Engineer: The target is the ferrous iron transporter FeoA-like domain-containing protein from Marispirochaeta, and the binder is a nanobody.
Target sequence: MRHSDGNTMMTLRTPADLRTGRSCRVSALGKGRSFRARMVSLGIRPGAILTVVGGHGAGPRLLQVGPQRVMIGAEMVRHIFVTEEPYNE
Starting nanobody: EVQLVESGGGLVQPGGSLRLSCAASGRTFRLDKVGWFRQAPGQEREFVALIDLFGGSTDYSDSAKGRFTISRDNAKNTVYLQMNSLKPEDTGVYFCAARDFSPTLDTYWGQGTQVTVSS

Co-folded model of the target and the binder:
């Protein structure tokens, strides 16, 4: 069953739900204008590819965003909604 | 499998209130997060509120904070969005989404319920 009308499927997954080494694509950002602006300044915007480099459990995540590595706190990571990219895409 | 049905939408004047319901059925015992999103014509689907069913914590968009409350009925498989002080910009189709706490972390969506705020 399709979850969207031919567009990228939106999910409630976050980078915290992915194993280290996996990549994901940002589908949406939560909260509001200030949070979204902060994430965009780090390169975390809809369509961006993130790779989980480190972190586990309920803690923060270290994410590869382009050439940069960014530590995102646990509370903030909950508002980065993603879809998992196929391996080696 | 999980099925979600939203209800409670309608036409309301600015300043009014509505309570949306998201009733879940099927294999609901592993749902760990339920959220509300909204979409106006020609716009991307926008986050509104999220509740963690295991810990009870809630999160809101900036536009919803202070006006909307997400909650659940402990006796039912139902999540609510109480919307107060409604504004015309709140107009849109409101969708419920639920995440299955399984290895695939599947997300299920309802069909949506229309909310129209107009004088």
């Amino acid at each position: 069953m399709r979850h969207s009308d031919g567009n990228t499927m939106m999910t409630l997954r976050t980078p915290a739900d992915l194993r280290t080494g996996r990549s994901c694509r940002v589908s949406a950002l939560g909260k509001g204008r200030s949070f979204r602006a902060r994430m965009v300044s780090l390169g975390i915007r809809p369509g961006a590819i993130l790779t989980v480099v480190g972190g586990h459990g309920a803690g923060p995540r270290l994410l590869q965003v382009g050439p940069q590595r960014v530590m995102i706190g646990a509370e903030m990571v909950r508002h980065i909604f993603v879809t998992e990219e196929p391996y080696n895409e | 499998e999980v099925q979600l049905v939203e209800s409670g939408g309608g036409l309301v004047q600015p300043g009014g209130s509505l309570r949306l319901s998201c009733a879940a059925s099927g294999r609901t015992f592993r749902l760990d997060k339920v959220g509300w999103f909204r979409q106006a014509p020609g716009q991307e689907r926008e986050f509104v509120a999220l509740i963690d069913l295991f810990g009870g914590s809630t999160d809101y968009s900036d536009s919803a904070k202070g006006r909307f409350t997400i909650s659940r009925d402990n006796a039912k498989n139902t999540v609510y969005l109480q919307m107060n002080s409604l504004k015309p910009e709140d107009t849109g189709v409101y969708f419920c989404a639920a995440r299955d706490f399984s290895p695939t972390l599947d997300t299920y969506w309802g069909q949506g319920t229309q909310v129209t705020v107009s004088s």
Every structure and every binding effect discussed here is computed; nothing has been measured. The first variant carries one edit, serine 57 to arginine, in CDR2, counting residues straight along the chain. What does Ser57 do before the edit?

Analyst: Very little: it only grazes the target's Arg78. With arginine there, the variant is a better predicted binder than the starting design and becomes the incumbent. Arg57 forms a salt bridge with the target's Glu75 and lies along Arg78, although that places two positive charges close together. The likely gain is the attraction to Glu75, which serine cannot offer.

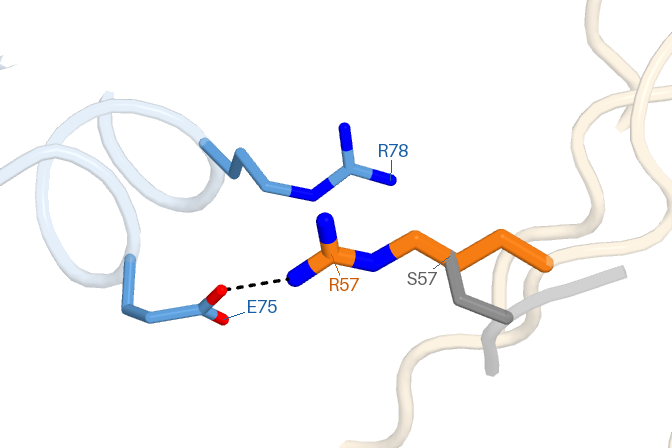
Close-up of serine 57 to arginine, with the old side chain in gray, the new one in orange and the target's Glu75 and Arg78 in blue. These views use one predicted model apiece and draw its polar contacts as dashes; the text follows the consensus of the predictions, so the two can differ.

Engineer: The next variant has three edits: glycine 35 to phenylalanine in CDR1, arginine 57 to asparagine in CDR2 and alanine 97 to serine in CDR3. In the incumbent, Gly35 has no steady contact, Arg57 holds Glu75 and Arg78, and Ala97 rests against the target's Leu12.

Analyst: This one is a far poorer predicted binder, so the incumbent stands. The model finds no placement it can trust, so there are no new contacts to read. Asparagine has no charge to offer Glu75, which may contribute, but the three edits can't be separated.

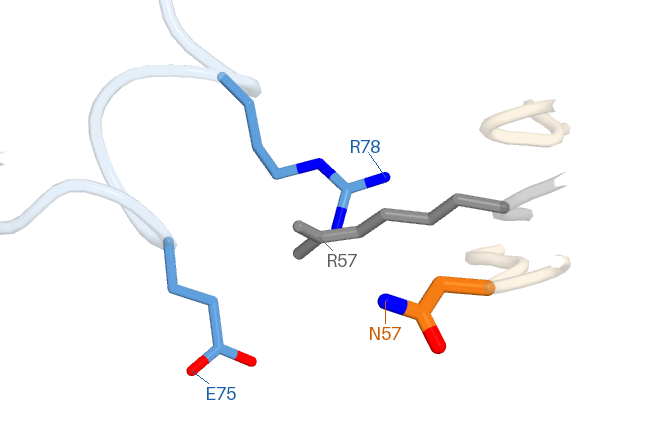
Close-up of arginine 57 to asparagine, with the target's Glu75 and Arg78.

Engineer: Now a single edit in CDR1, lysine 33 to valine. Lys33 sits near the target's Arg78, positive beside positive.

Analyst: Removing that lysine gives a far poorer predicted binder, and the incumbent is unchanged. Again the pose is too uncertain to read. The contacts don't explain the result, since the only one on record for Lys33 looks unfavorable.

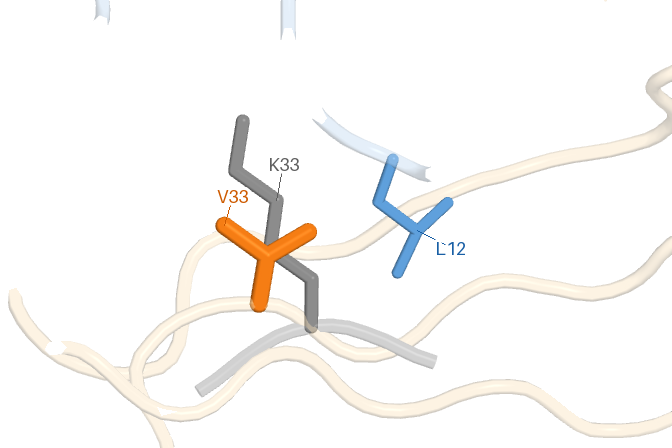
Close-up of lysine 33 to valine, with the target's Leu12.

Engineer: Another single edit: leucine 50 to arginine, in CDR2. Leu50 packs against the target's Leu12.

Analyst: The variant is a poorer predicted binder, a plain loss rather than a collapse, and the incumbent stays. Arg50 still packs on Leu12, and its side chain hydrogen-bonds to the backbone of Arg78. Elsewhere, the binder's Glu46 gains a salt bridge with the target's Arg36, while Thr107 loses its hydrogen bond to the backbone of Leu12. One plausible cost is crowding of positive charge, as Arg50 joins Lys33 and Arg57 near Arg78.

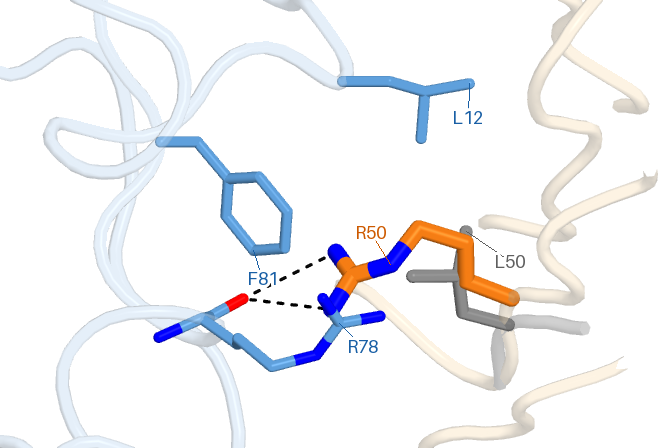
Close-up of leucine 50 to arginine, with the target's Leu12, Arg78 and Phe81.

Engineer: Three edits next: aspartate 52 to asparagine and arginine 57 to threonine in CDR2, and threonine 104 to histidine in CDR3. Asp52 makes a salt bridge with the target's Arg78, Arg57 has its usual contacts with Glu75 and Arg78, and Thr104 just brushes the target's Arg13.

Analyst: It's a far poorer predicted binder, and the incumbent remains. None of the three new residues keeps a steady contact. Lys33 also moves away from Arg78, and Leu105 no longer packs on the target's Asp17. Two charged side chains become neutral together, which probably weakens the hold on Glu75 and Arg78, though the share of each edit is unknown.

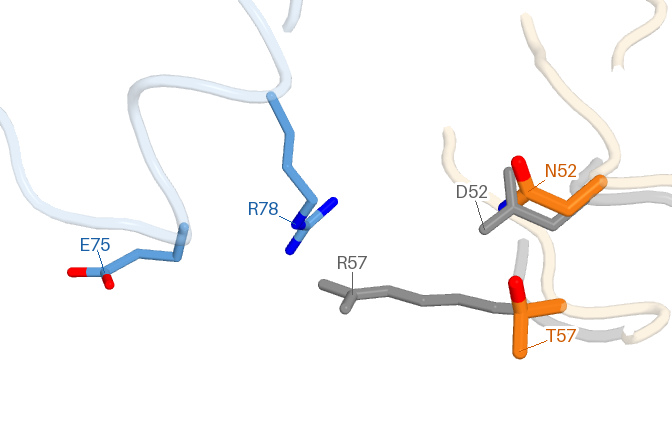
Close-up of arginine 57 to threonine and aspartate 52 to asparagine, with the target's Glu75 and Arg78.

Engineer: The following variant returns arginine 57 to serine and puts prolines into CDR3: threonine 104 to proline and leucine 105 to proline. Leu105 packs on the target's Arg13 and Asp17, and Thr104 still only brushes Arg13.

Analyst: Predicted binding is far poorer, so nothing is carried forward. The model can't place the variant reliably. Two neighboring prolines restrict the shapes a loop can adopt, which may matter here, but the loss of Arg57 is mixed in.

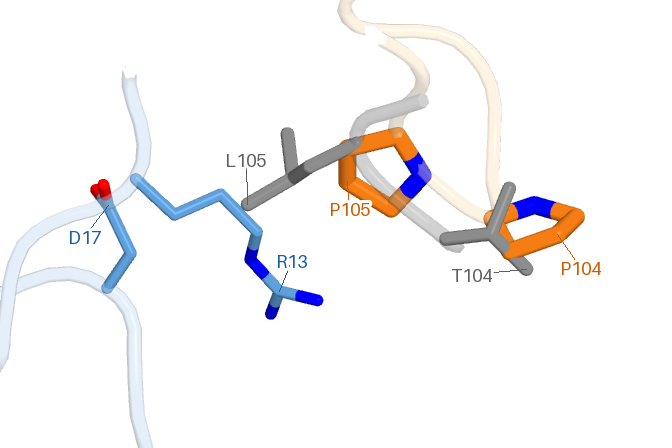
Close-up of leucine 105 to proline and threonine 104 to proline, with the target's Arg13 and Asp17.

Engineer: Next come phenylalanine 29 to serine in CDR1, with serine 102 to threonine and leucine 105 to glutamine in CDR3. Neither Phe29 nor Ser102 has a steady contact, while Leu105 packs on Arg13 and Asp17.

Analyst: Here the variant is a better predicted binder and becomes the incumbent, carrying all three edits along with Arg57. Gln105 keeps the packing on Arg13 and Asp17 and adds a hydrogen bond to Arg13. Ser29 and Thr102 still touch nothing steadily. A polar side chain plausibly suits these charged neighbors better than leucine does, but no variant tests glutamine alone.

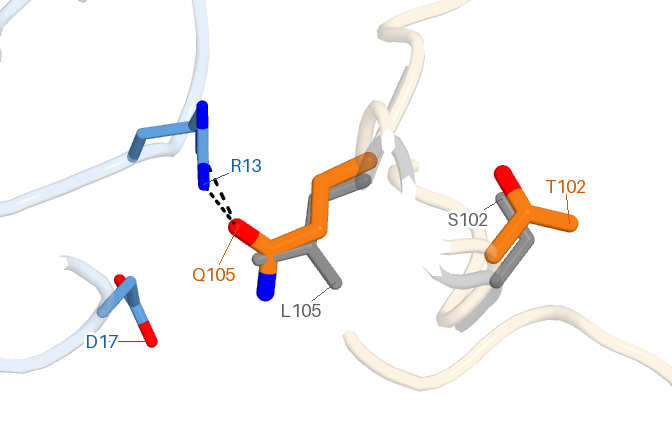
Close-up of leucine 105 to glutamine and serine 102 to threonine, with the target's Arg13 and Asp17.

Engineer: On that incumbent, three edits: lysine 33 to alanine, aspartate 52 to arginine and arginine 57 to serine. Lys33 is near Arg78, Asp52 is salt-bridged to it, and Arg57 reaches both Glu75 and Arg78.

Analyst: The result is a far poorer predicted binder, and the incumbent holds. Ala33 barely reaches Leu12, Ser57 has no steady contact, and Arg52 now faces Arg78 with the same charge. Turning an attraction into a repulsion at position 52 is a likely contributor, though not an isolated one.

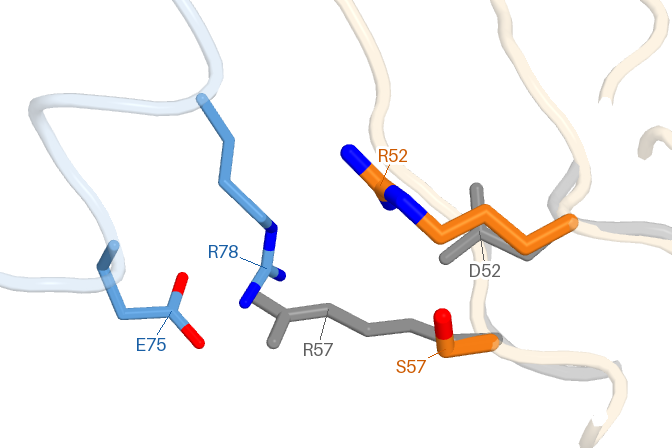
Close-up of arginine 57 to serine and aspartate 52 to arginine, with the target's Glu75 and Arg78.

Engineer: What about position 57 by itself? The edit is arginine 57 to tyrosine, replacing the side chain that bridges to Glu75 and packs on Arg78.

Analyst: That alone makes a far poorer predicted binder; the incumbent keeps its arginine. No trustworthy pose emerges. Tyrosine offers an aromatic ring but no positive charge for Glu75, a likely reason for the loss.

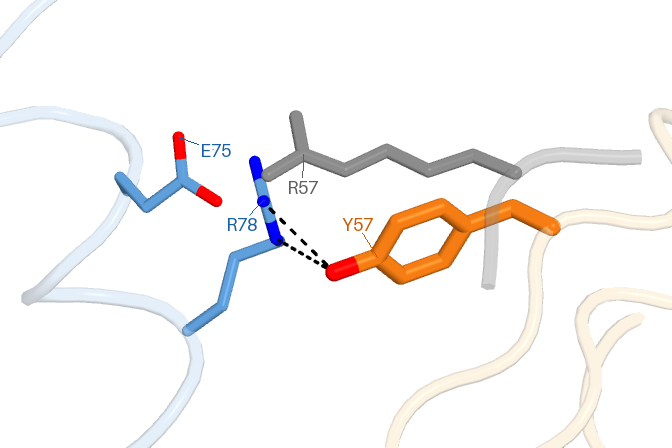
Close-up of arginine 57 to tyrosine, with the target's Glu75 and Arg78.

Engineer: Then leucine 50 to isoleucine and aspartate 59 to tyrosine in CDR2, with alanine 98 to phenylalanine in CDR3. Leu50 packs on Leu12, and Ala98 just touches it. Asp59 is salt-bridged to Arg78 and packs on it, despite lying near the like-charged Glu75.

Analyst: Predicted binding drops far below the incumbent, which stays. The pose is unreliable. Tyrosine cannot replace the negative charge that Asp59 presents to Arg78, but the other two edits may be just as responsible.

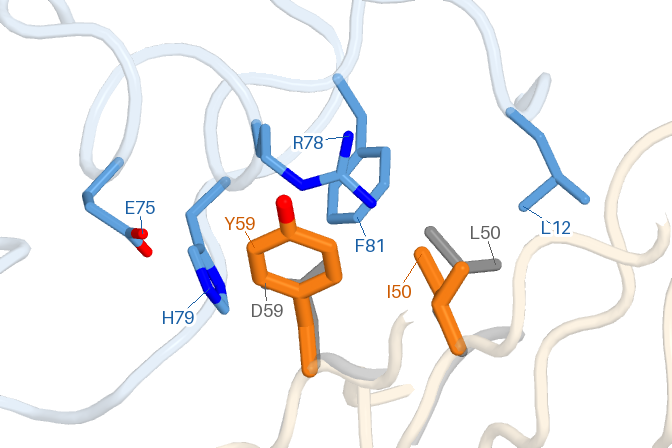
Close-up of aspartate 59 to tyrosine and leucine 50 to isoleucine, the variant laid onto the earlier design's pose, with the target's Leu12, Glu75, Arg78, His79 and Phe81.

Engineer: Another triple: leucine 50 to asparagine, arginine 57 to glutamine, and arginine 99 to tryptophan in CDR3. Leu50 and Arg57 have the contacts already described. Arg99 is salt-bridged to Asp17, packs on Leu12 and hydrogen-bonds through its side chain to Leu12's backbone.

Analyst: This is a far poorer predicted binder, and the incumbent is kept. No contacts can be read with confidence. Both arginines lose their charge, so their pairings with Glu75 and Asp17 are no longer available; that may explain part of the fall.

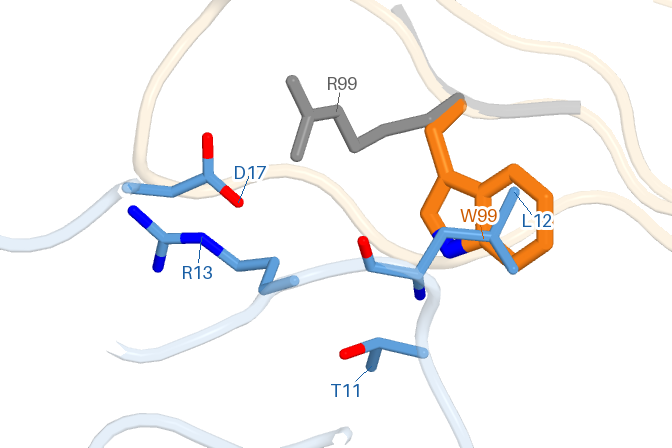
Close-up of arginine 99 to tryptophan, the variant laid onto the earlier design's pose, with the target's Thr11, Leu12, Arg13 and Asp17.

Engineer: Suppose position 59 keeps its charge: aspartate 59 to glutamate, together with arginine 99 to isoleucine and threonine 104 to leucine. Asp59 pairs with Arg78, Arg99 with Asp17, and Thr104 only brushes Arg13.

Analyst: The variant is still a far poorer predicted binder, so the incumbent carries on. The placement is again uncertain. Isoleucine cannot pair with Asp17, a plausible weakness, but whether the longer glutamate is tolerated remains open.

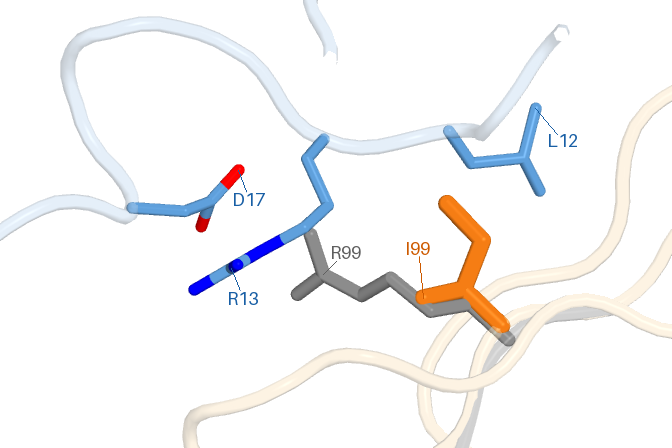
Close-up of arginine 99 to isoleucine, the variant laid onto the earlier design's pose, with the target's Leu12, Arg13 and Asp17.

Engineer: A lone edit in CDR2: glycine 55 to aspartate. Gly55 makes no steady contact.

Analyst: Even so, the change gives a far poorer predicted binder, and the incumbent stays. Asp55 touches nothing steadily either, but Asp52 loses its salt bridge with Arg78 and Lys33 is no longer near that residue. The damage seems indirect, perhaps because a larger, charged side chain disturbs the loop.

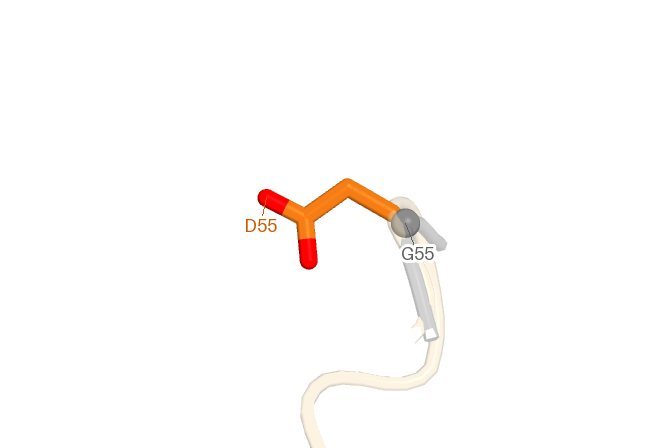
Close-up of glycine 55 to aspartate, the old binder laid onto the new pose, with no target residue close enough to be drawn.

Engineer: Next, lysine 33 to tryptophan, arginine 57 to tyrosine and aspartate 59 to threonine. The incumbent has Lys33 near Arg78, Arg57 on Glu75 and Arg78, and Asp59 paired with Arg78.

Analyst: Predicted binding is far poorer, and the incumbent is untouched. The model offers no dependable pose. Tyrosine 57 is already damaging alone, so the loss is unsurprising, and it says little about the other two edits.

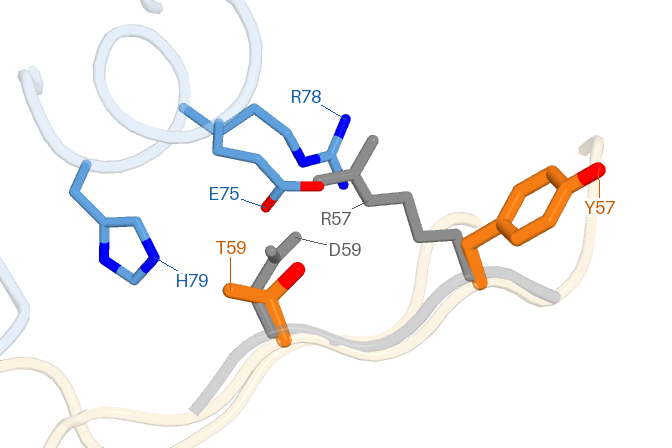
Close-up of aspartate 59 to threonine and arginine 57 to tyrosine, the variant laid onto the earlier design's pose, with the target's Glu75, Arg78 and His79.

Engineer: Now lysine 33 to valine returns, joined by leucine 50 to lysine and threonine 104 to arginine. Lys33 sits near Arg78, Leu50 packs on Leu12, and Thr104 brushes Arg13.

Analyst: In this company, the variant is a better predicted binder and becomes the incumbent, with all three edits carried forward. Val33 packs on Leu12. Lys50 packs on the target's Phe81, and its side chain hydrogen-bonds to Arg78's backbone, though its charge lies near Arg78's. Arg104 hydrogen-bonds to Arg13 through its own backbone, so that contact doesn't depend on arginine's side chain. Perhaps position 50 now supplies the positive charge that position 33 gives up.

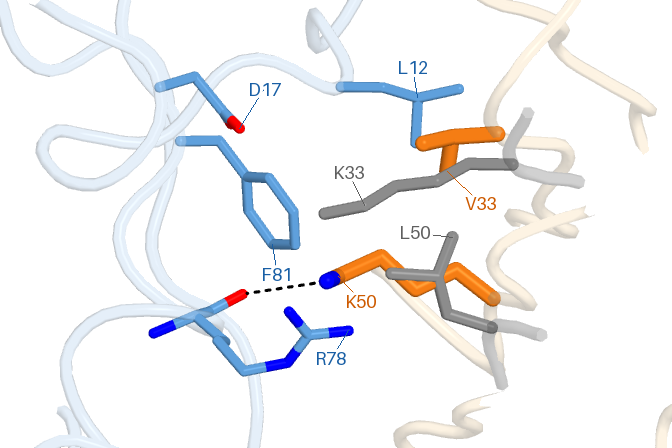
Close-up of leucine 50 to lysine and lysine 33 to valine, with the target's Leu12, Asp17, Arg78 and Phe81.

Engineer: From there, glycine 35 to histidine, arginine 99 to glutamine and arginine 104 to asparagine. Gly35 lightly touches Leu12, Arg99 holds Asp17 and packs on Leu12 and Arg13, and Arg104 has its backbone bond to Arg13.

Analyst: It's a far poorer predicted binder, leaving the incumbent in place. The pose can't be trusted. Glutamine is polar but uncharged, so it cannot restore the salt bridge to Asp17; that may count, alongside the other edits.

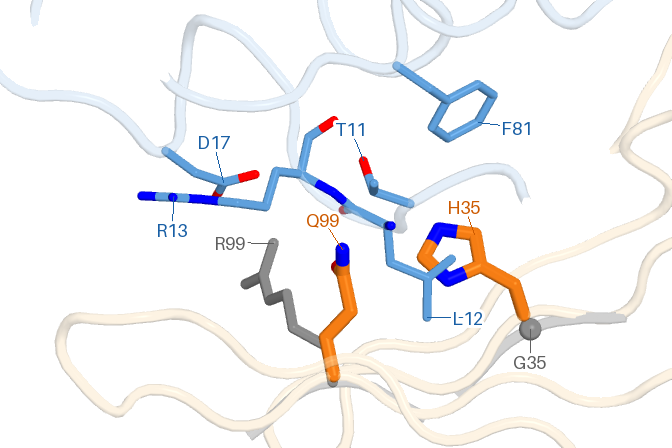
Close-up of arginine 99 to glutamine and glycine 35 to histidine, the variant laid onto the earlier design's pose, with the target's Thr11, Leu12, Arg13, Asp17 and Phe81.

Engineer: And valine 33 to alanine, lysine 50 to leucine and glutamine 105 to glycine? Val33 packs on Leu12, Lys50 reaches Arg78's backbone and Phe81, and Gln105 hydrogen-bonds to Arg13 and packs on it.

Analyst: Far poorer again as a predicted binder, with no reliable pose, so the incumbent stays. All three replacements are smaller or less polar, which plausibly removes useful contacts, but the loss can't be divided among them.

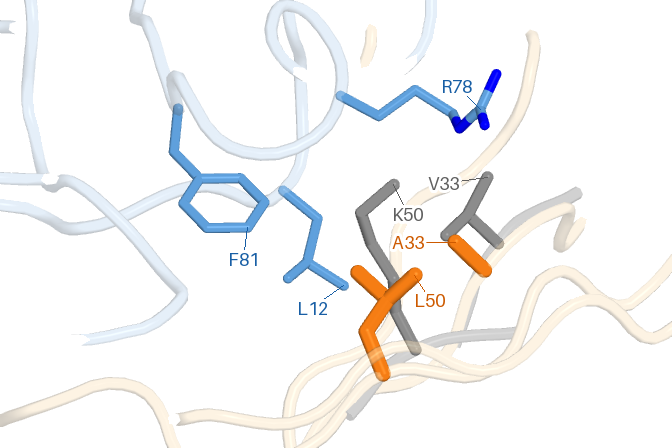
Close-up of lysine 50 to leucine and valine 33 to alanine, with the target's Leu12, Arg78 and Phe81.

Engineer: Which design finishes as the overall best?

Analyst: The one carrying Arg57, Ser29, Thr102, Gln105, Val33, Lys50 and Arg104. It is a far better predicted binder than the starting design, and its modelled interface is confident.
Final nanobody: EVQLVESGGGLVQPGGSLRLSCAASGRTSRLDVVGWFRQAPGQEREFVAKIDLFGGRTDYSDSAKGRFTISRDNAKNTVYLQMNSLKPEDTGVYFCAARDFTPRQDTYWGQGTQVTVSS

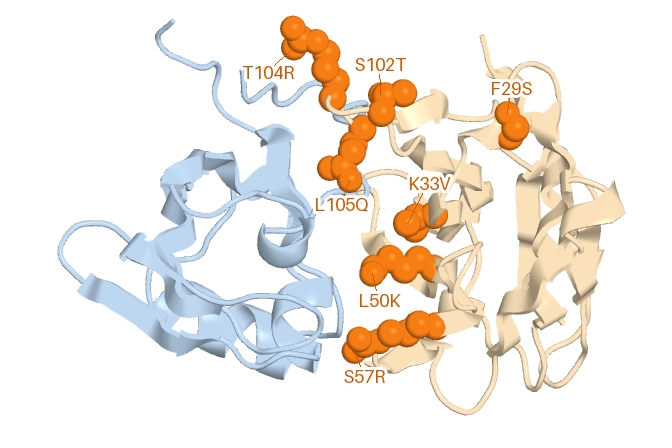
The whole final complex, with the target in pale blue, the binder in pale orange and the side chains that differ from the start as orange spheres.

Engineer: What does this target want from a binder?

Analyst: The predictions favor charge placed with care. Position 57 gives the clearest lesson: arginine beats serine, and tyrosine alone is damaging. Every other variant that loses Arg57 also fares far worse, though always with other edits. In the final pose Arg57 packs on Arg78 but no longer shows the Glu75 salt bridge, so that pairing can't be its whole value.

Aspartates at 52 and 59 suit Arg78, and arginine at 99 suits Asp17. Replacements there always coincide with large predicted losses, but never as single edits. Position 105 appears to favor a polar side chain that can reach Arg13, such as glutamine.

Positions 33 and 50 are best considered together. Valine at 33 fails beside Leu50 but succeeds with Lys50 and Arg104, while arginine at 50 is poorer when Lys33 remains. One positive charge across the pair, not two or none, fits these results, though it's an inference.

Small residues also deserve respect. Gly55 is best left alone, and bulk at Gly35 or Ala98 appears only in failing combinations. Phe37, Phe47 and Trp109 provide greasy, aromatic packing on Met10, Leu12, Gly30, His79 and Phe81 of the target. They are never edited, so keeping them is sensible but untested.